# Side-chain choices in a minibinder for a DUF192 protein

The surface covered by this binder lay on a DUF192 domain-containing protein from Bacillota. It combined a helix bearing exposed hydrophobic side chains with loops that offered aromatic rings, charged groups and backbone hydrogen-bonding sites. All structures and outcomes described here were predicted by computation, and none was measured.

Target sequence: MKMLKAYKGDELLVEEVENANHFVRRFMGLMYRKNMAENHGLLLTPCDEIHTFGMRFAIDTVALDRDNRVLFIDPAVPPHKVRKKVKNARKILELNAGTAEKLGINVGDVLAFK

Starting binder, 82 residues: QVERFVRLFAKRFAESGEELDEEEIDLLAEFFENDPPAGKRLAVLYSESPNPRVRGAAQEVLAAEPGERRAALRRLIRALRQ

Computed backbone of the complex, before any changes:
Amino acid sequence: MKMLKAYKGDELLVEEVENANHFVRRFMGLMYRKNMAENHGLLLTPCDEIHTFGMRFAIDTVALDRDNRVLFIDPAVPPHKVRKKVKNARKILELNAGTAEKLGINVGDVLAFK
Amino acid sequence: QVERFVRLFAKRFAESGEELDEEEIDLLAEFFENDPPAGKRLAVLYSESPNPRVRGAAQEVLAAEPGERRAALRRLIRALRQ
């Protein structure tokens, strides 16, 4: 499994980001996991619409365009939801609920994943 | 709801068109085996497929004994891709 790091400029934001770039990984996502570690995230690519079916905890979702610019942030999405398509989104970063605010991630920010 | 979930899966799976390797097929089969309401609803959805391979595989899932269900789900998932 390939893990990435998420940055804003030179600032490390998320230490361990799973890269869900195959259909099964994207669709299953975090389903049925008991939790996600504090400094972890899940990057869904390509993706413009999320679901939280089978989730056991709430998540923040950060929608990104093709250049990794933050288009929209949906904080604390509860389990068992489908959110509508985010226009121009190409990727969605999923974080524990509250993490986007704690890390200072805002619409317009440009992220990098390495 | 189970039905909404399964319909979402079917829609996105069809739209994806991505090839699946054996590990991915196994993961999906395990997932639906371990969530019997979802596995059953998936099989019901595809039991009326116009594709006879898909329809037959779905019917096998519905008829499978617990020890045979995983293998039947794998066959259904393969049939959905070809």

At the start, the binder's first helix lay across target Phe23, Phe27 and Phe53, while its second met target Val24, Met28, Met31 and Tyr32. Each design was made from the running best and compared with it.

## Design 1: F9M and S16W

Binder Phe9 rested against target Phe23 and Phe27, and binder Ser16 touched the first of those rings. The predicted effect was strongly negative, and the start remained the running best. No reliable pose emerged. Losing an aromatic contact or crowding the site with tryptophan could each have been responsible.

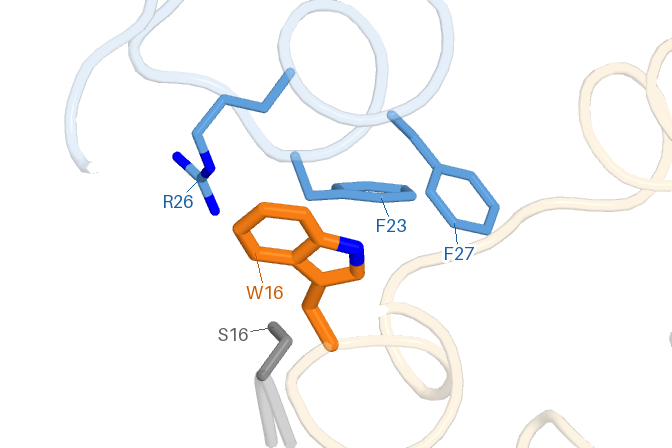
S16W is shown with the old side chain in gray, the new one in orange, and target Phe23, Arg26 and Phe27 in blue. Dashes in these pictures mark polar contacts in a single prediction; the discussion ignores those that don't recur across predictions.

## Design 2: K11R and R12Q

Binder Lys11 had no steady partner, while Arg12 touched target Phe23 and Phe27 and formed a salt bridge with target Glu49. The modelled interaction got stronger, and both mutations entered the running best.

In a shifted pose, Arg11 paired with target Asp48 and Glu49, despite the nearby positive charge of target Lys85. Gln12 hydrogen-bonded to the backbone of target Glu49, and binder Gln1 and Arg4 to that of target Val82. Position 11 may have presented arginine to the acidic loop more effectively, although neither mutation was tested alone.

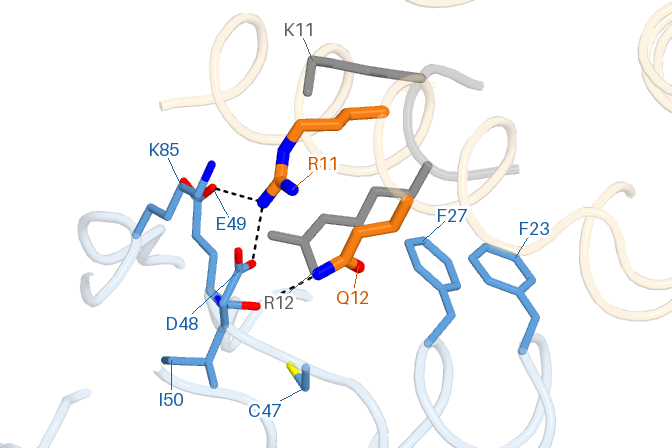
K11R and R12Q appear with target Phe23, Phe27, Asp48, Glu49 and Lys85.

## Design 3: E24Q and I77L

Binder Glu24 hydrogen-bonded to target His22 and touched target Val24, whereas binder Ile77 made no steady contact. Predicted binding was essentially unchanged, and neither mutation was kept. Gln24 still touched Val24 but lacked the hydrogen bond, suggesting that this bond and the negative charge were dispensable.

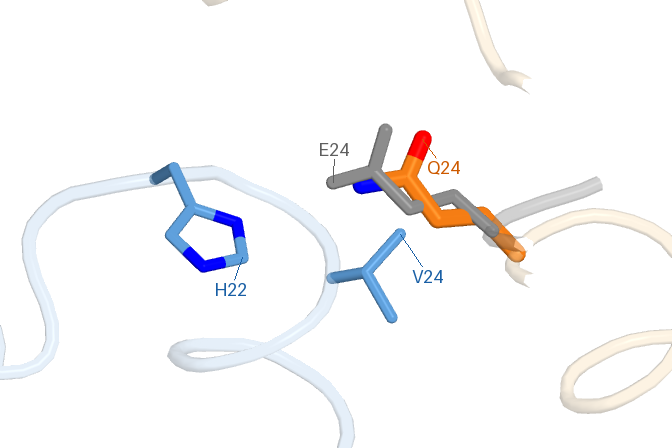
E24Q is drawn beside target His22 and Val24.

## Design 4: V2Y and F9L

Binder Val2 only grazed target Phe53, while Phe9 lay against target Phe23 and Phe27. The pair was expected to reduce affinity and was dropped. Tyr2 reached target Phe53 and hydrogen-bonded to target His80, and Leu9 retained both aromatic partners. Leucine may have fitted those rings less well, but the contacts did not settle the cause.

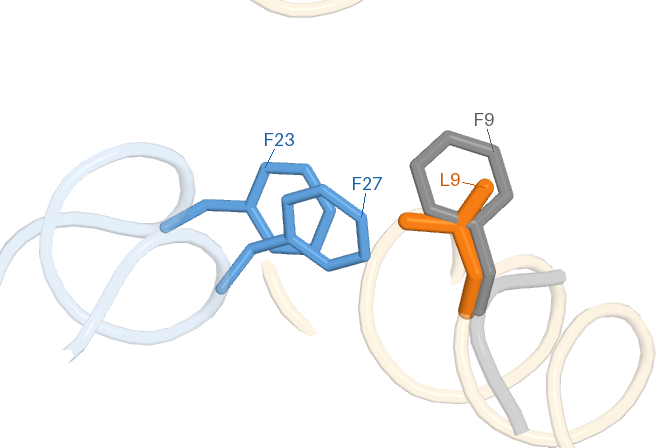
F9L is shown with target Phe23 and Phe27.

## Design 5: Q1V and E18S

Binder Gln1 touched target Phe53 and Lys81 and bonded to the backbone of target Val82. Binder Glu18 hydrogen-bonded to the target's His22 and Phe23 backbone and formed a salt bridge with its Arg26. The modelled interaction got weaker, so the running best stood.

Val1 kept its neighbours and added target His80 but lost the hydrogen bond, and Ser18 had no steady contact. The missing polar anchors probably outweighed the gains, which included a bond from binder Ser16 to target Arg26.

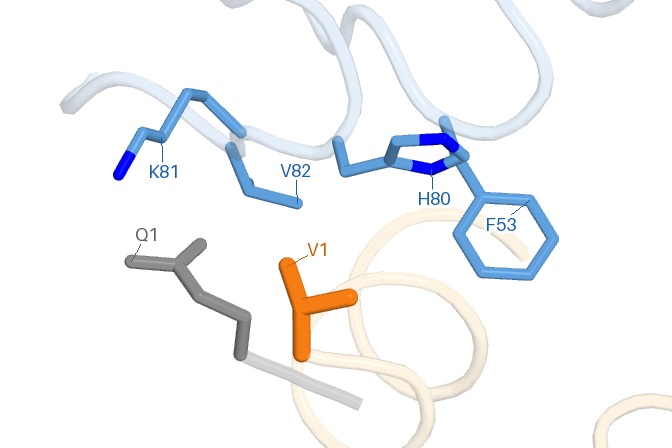
Q1V appears among target Phe53, His80, Lys81 and Val82.

## Design 6: E24D and L28K

Binder Glu24 met target His22 and Val24, and Leu28 nestled against target Phe23, Val24 and Phe27. These mutations were expected to hurt badly and were discarded. The binder could not be placed with confidence. A lysine charge against hydrophobic side chains was a plausible cause, though the shorter aspartate may have contributed.

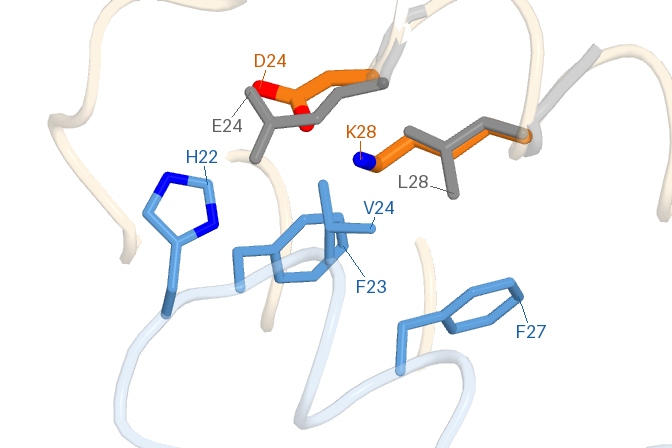
E24D and L28K are drawn with target His22, Phe23, Val24 and Phe27.

## Design 7: E18Q and L20Y

Binder Glu18 held target His22, Phe23 and Arg26, while Leu20 only brushed target Val24. A large negative effect was predicted, leaving the running best in place. With no dependable pose, the reasons were uncertain: glutamine could not form a salt bridge, and tyrosine may have been too bulky for the binder's loop.

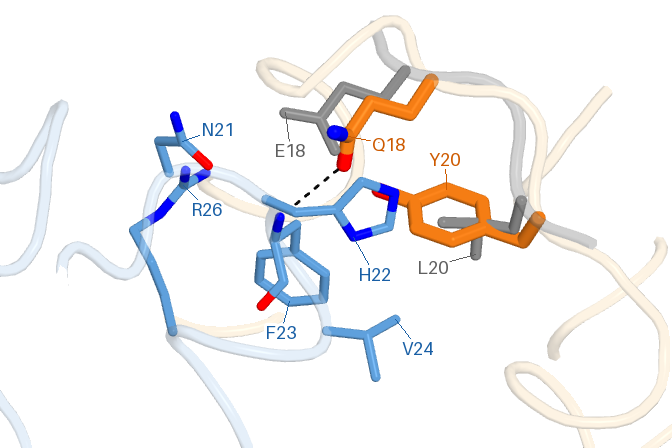
E18Q and L20Y are shown near target His22, Phe23, Val24 and Arg26.

## Design 8: R11K and E24M

Binder Arg11 bridged target Asp48 and Glu49, and Glu24 contacted target His22 and Val24. The modelled interaction got much weaker, and the pair was rejected.

Lys11 paired only with Asp48, while Met24 touched Val24 without bonding to His22. Because Gln24 had lost that bond harmlessly, suspicion fell on lysine, which lacks arginine's broad, forked end for engaging neighbouring acids. A cost from methionine remained possible.

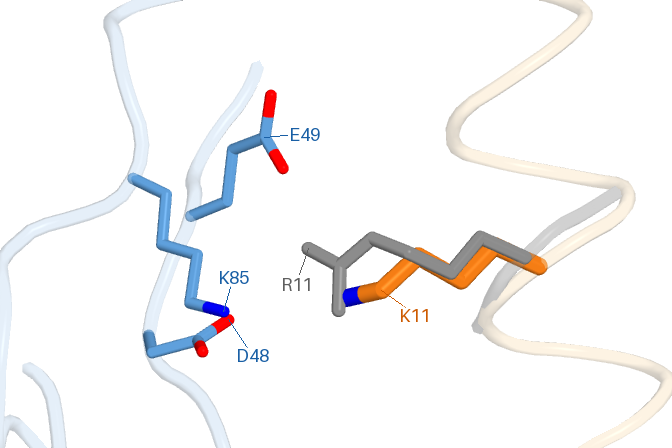
R11K appears beside target Asp48, Glu49 and Lys85.

## Design 9: F5L and F13L

Binder Phe5 sat among target Phe27, His51, Phe53 and Val82, and Phe13 touched target Phe23. The mutations were expected to enhance affinity greatly, and this design became the running best.

Both leucines kept their predecessors' partners. Binder Leu8 now reached target Phe27, and Gln12 reached target Phe23. Smaller hydrophobic side chains may have let the first helix settle more snugly, though this comparison could not divide the credit.

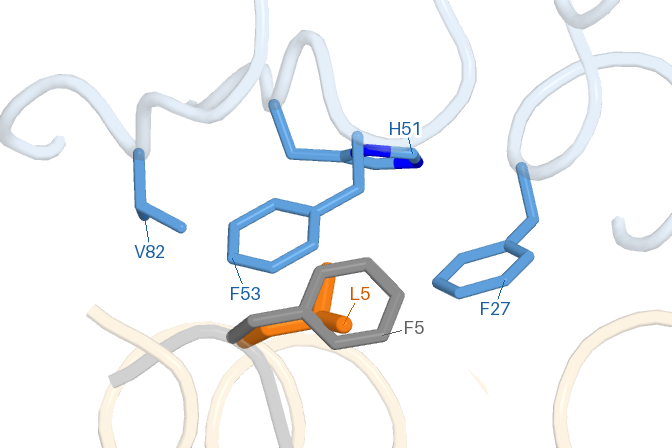
F5L is drawn with target Phe27, His51, Phe53 and Val82.

## Design 10: F9Y and E18M

Binder Phe9 contacted target Phe23 and Phe27, while Glu18 engaged the target's Phe23 backbone and Arg26. The predicted effect was sharply negative, and neither change was retained. No trustworthy pose was found. Methionine could not replace glutamate's polar bonds, and tyrosine may have pushed a hydroxyl into nonpolar surroundings.

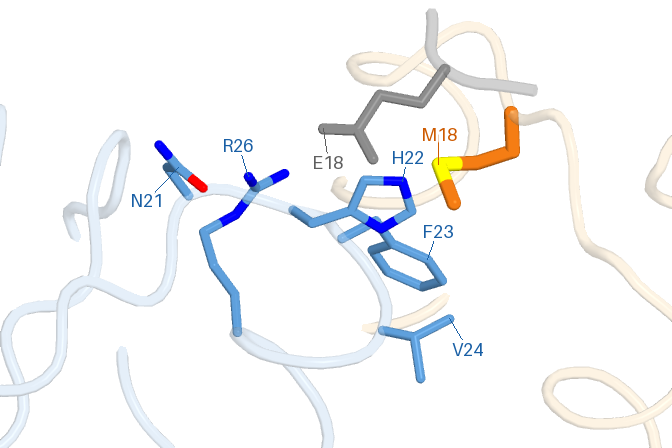
E18M is shown near target His22, Phe23 and Arg26.

## Design 11: R4F and F9I

Binder Arg4 touched target Val82 and bonded to its backbone, and Phe9 met target Phe23 and Phe27. Affinity was expected to fall steeply, so the running best stayed. The binder's placement was uncertain. Removing a hydrogen-bond donor and exchanging a flat ring for a branched side chain were both plausible costs.

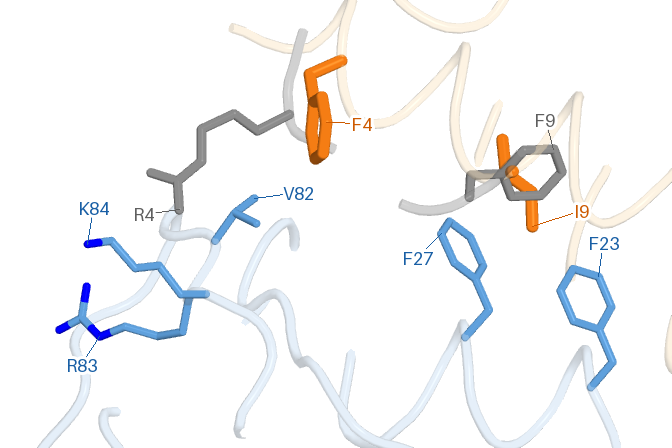
R4F and F9I appear with target Phe23, Phe27 and Val82.

## Design 12: Q1F and F9V

Binder Gln1 contacted target Phe53, Lys81 and the Val82 backbone, while Phe9 spanned target Phe23 and Phe27. This pair was expected to hurt severely and was set aside. It yielded no reliable pose. Valine was perhaps too short to cover both rings, and phenylalanine lacked glutamine's hydrogen-bonding amide.

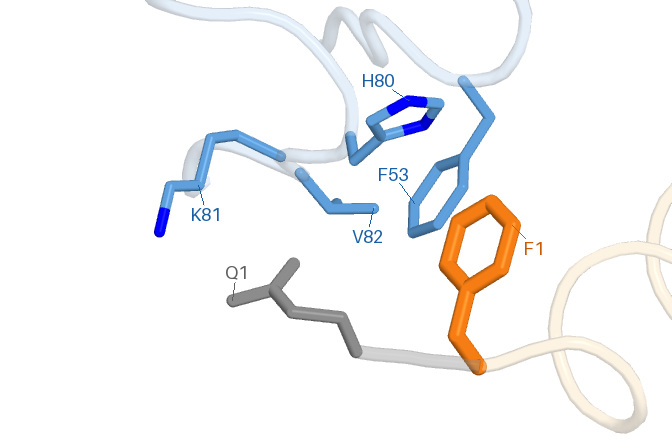
Q1F is drawn among target Phe53, His80, Lys81 and Val82.

## Design 13: E24F and L28I

Binder Glu24 and Leu28 both touched target Val24, and Leu28 also reached target Phe27. The modelled interaction weakened greatly, and both mutations were dropped. Binder Phe24 still met Val24, but Ile28 had no steady contact. Branching nearer the backbone may have cost isoleucine the necessary reach, though the new ring could also have interfered.

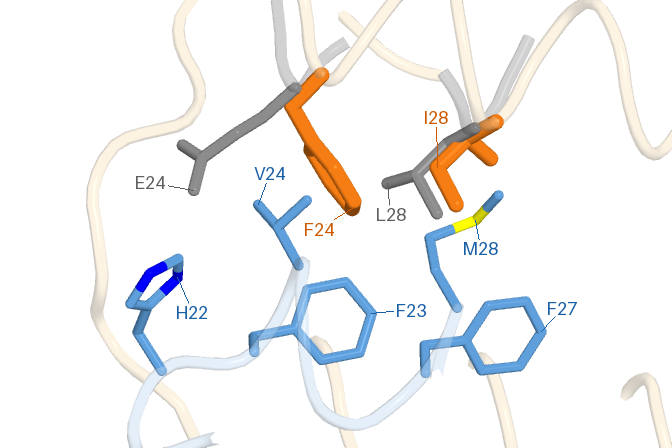
E24F and L28I are shown with target Phe23, Val24 and Phe27.

## Design 14: L13F and K40R

Binder Leu13 touched target Phe23, and Lys40 had no steady target partner. The predicted effect was about neutral, and the running best was retained. Phe13 met the same ring as leucine had. This tolerance pointed to F5L as the likelier source of the gain in design 9.

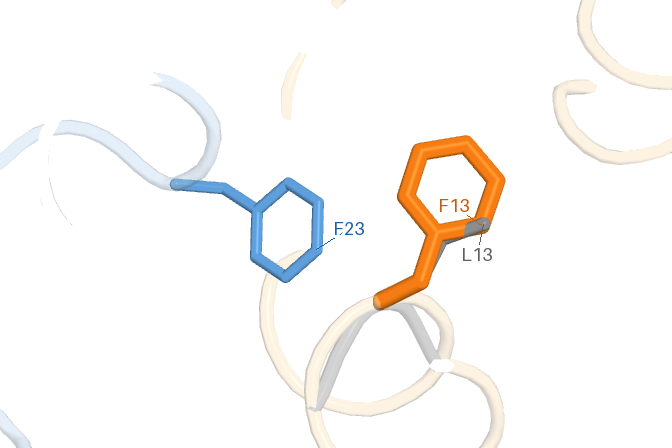
L13F appears beside target Phe23.

## Design 15: R4E and F9L

Binder Arg4 bonded to the backbone of target Val82, and Phe9 rested on target Phe23 and Phe27. The changes were expected to reduce affinity greatly and were not kept.

Leu9 retained both partners, but Glu4 touched target Phe53 instead of Val82, and binder Gln1 and Leu5 also lost Val82. A carboxylate cannot donate hydrogen bonds as arginine does, which may have loosened this end of the helix.

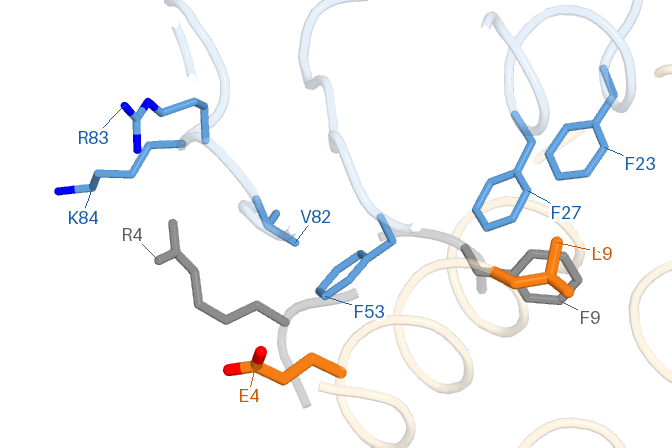
R4E and F9L are drawn with target Phe23, Phe27, Phe53 and Val82.

## Design 16: R4K and L5F

Binder Arg4 held the backbone of target Val82, while Leu5 sat among target Phe27, His51, Phe53 and Val82. The modelled interaction got far weaker, and the running best stood.

Lys4 touched Val82 without the hydrogen bond, Phe5 missed Val82, and binder Leu8 lost target Phe27. This fitted a preference for leucine at position 5, although the lost bond could also have mattered.

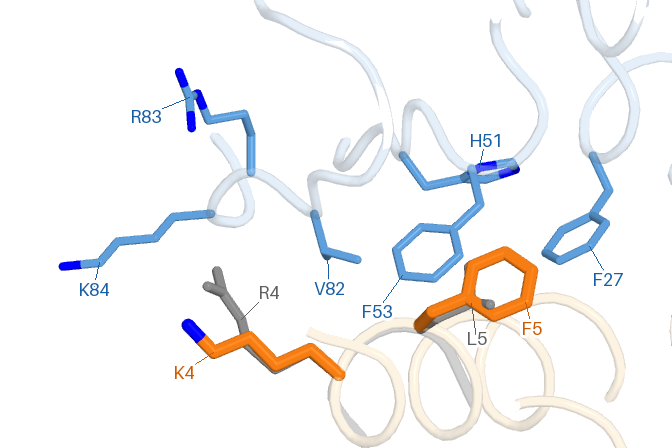
R4K and L5F are shown with target Phe27, His51, Phe53 and Val82.

## Design 17: L13F and E48R

Binder Leu13 lay against target Phe23, and binder Glu48 made no steady contact. Expected affinity hardly moved, and neither mutation was adopted. Phe13 again touched Phe23, supporting the inference that either hydrophobic residue served there.

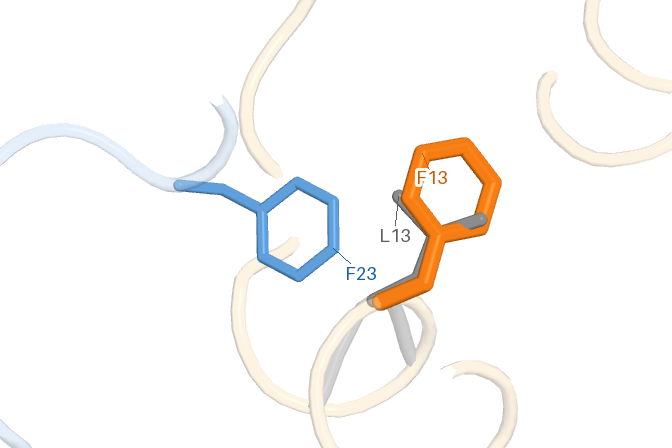
L13F is drawn next to target Phe23.

## Design 18: Q12R and S16I

Binder Gln12 and Ser16 both touched target Phe23, and Gln12 bonded to the backbone of target Glu49. The predicted effect was large and negative, so the pair was discarded.

Arg12 kept those contacts and added target Phe27 and a salt bridge to Glu49, while Ile16 still met Phe23. However, binder Gln1 and Arg4 lost their bonds to target Val82. The larger side chains may have tilted the helix, gaining local contacts at the expense of distant ones.

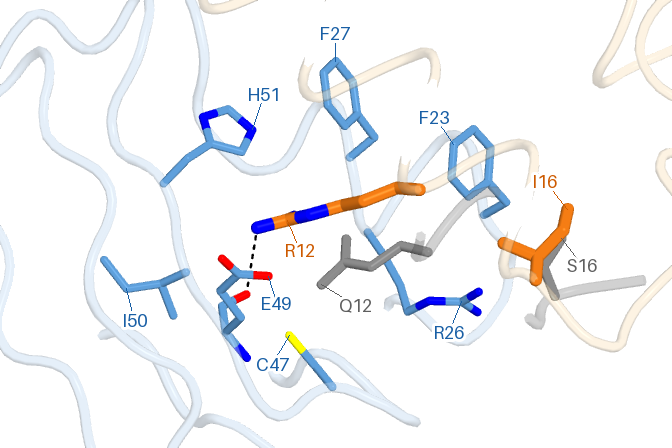
Q12R and S16I appear with target Phe23, Arg26, Phe27 and Glu49.

## The overall best design

Design 9 finished best, carrying F5L, K11R, R12Q and F13L. Its interface was predicted with confidence, and its modelled interaction was far stronger than that of the start.

Final sequence: QVERLVRLFARQLAESGEELDEEEIDLLAEFFENDPPAGKRLAVLYSESPNPRVRGAAQEVLAAEPGERRAALRRLIRALRQ

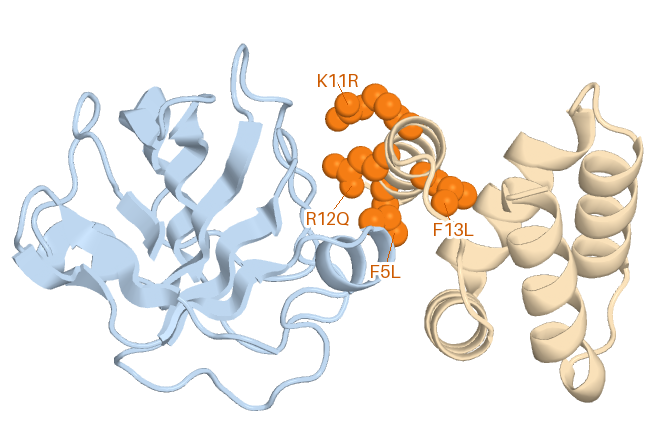
The final complex shows the target in pale blue and the binder in pale orange, with side chains that differ from the start as orange spheres.

## What this target wanted from a binder

The predictions favored a closely fitted hydrophobic centre: binder Leu5 among target Phe27, His51, Phe53 and Val82, binder Phe9 across target Phe23 and Phe27, and binder Leu28 against target Val24 and Phe27. Binder position 13 accepted leucine or phenylalanine, and position 24 glutamate or glutamine.

Around that centre they favored polar anchors. Binder Gln1 and Arg4 held the backbone of target Val82, Arg11 paired with target Asp48 and Glu49, Gln12 bonded to the backbone of target Glu49, and Glu18 engaged the target's Arg26 and Phe23 backbone.

Because mutations came in pairs, individual blame remained an inference. Still, every design that replaced binder Gln1, Arg4, Phe9, Glu18 or Leu28, or enlarged Ser16, fared worse. The predictions argued for avoiding those changes, and for caution even with seemingly mild swaps such as arginine to lysine or leucine to isoleucine at the interface.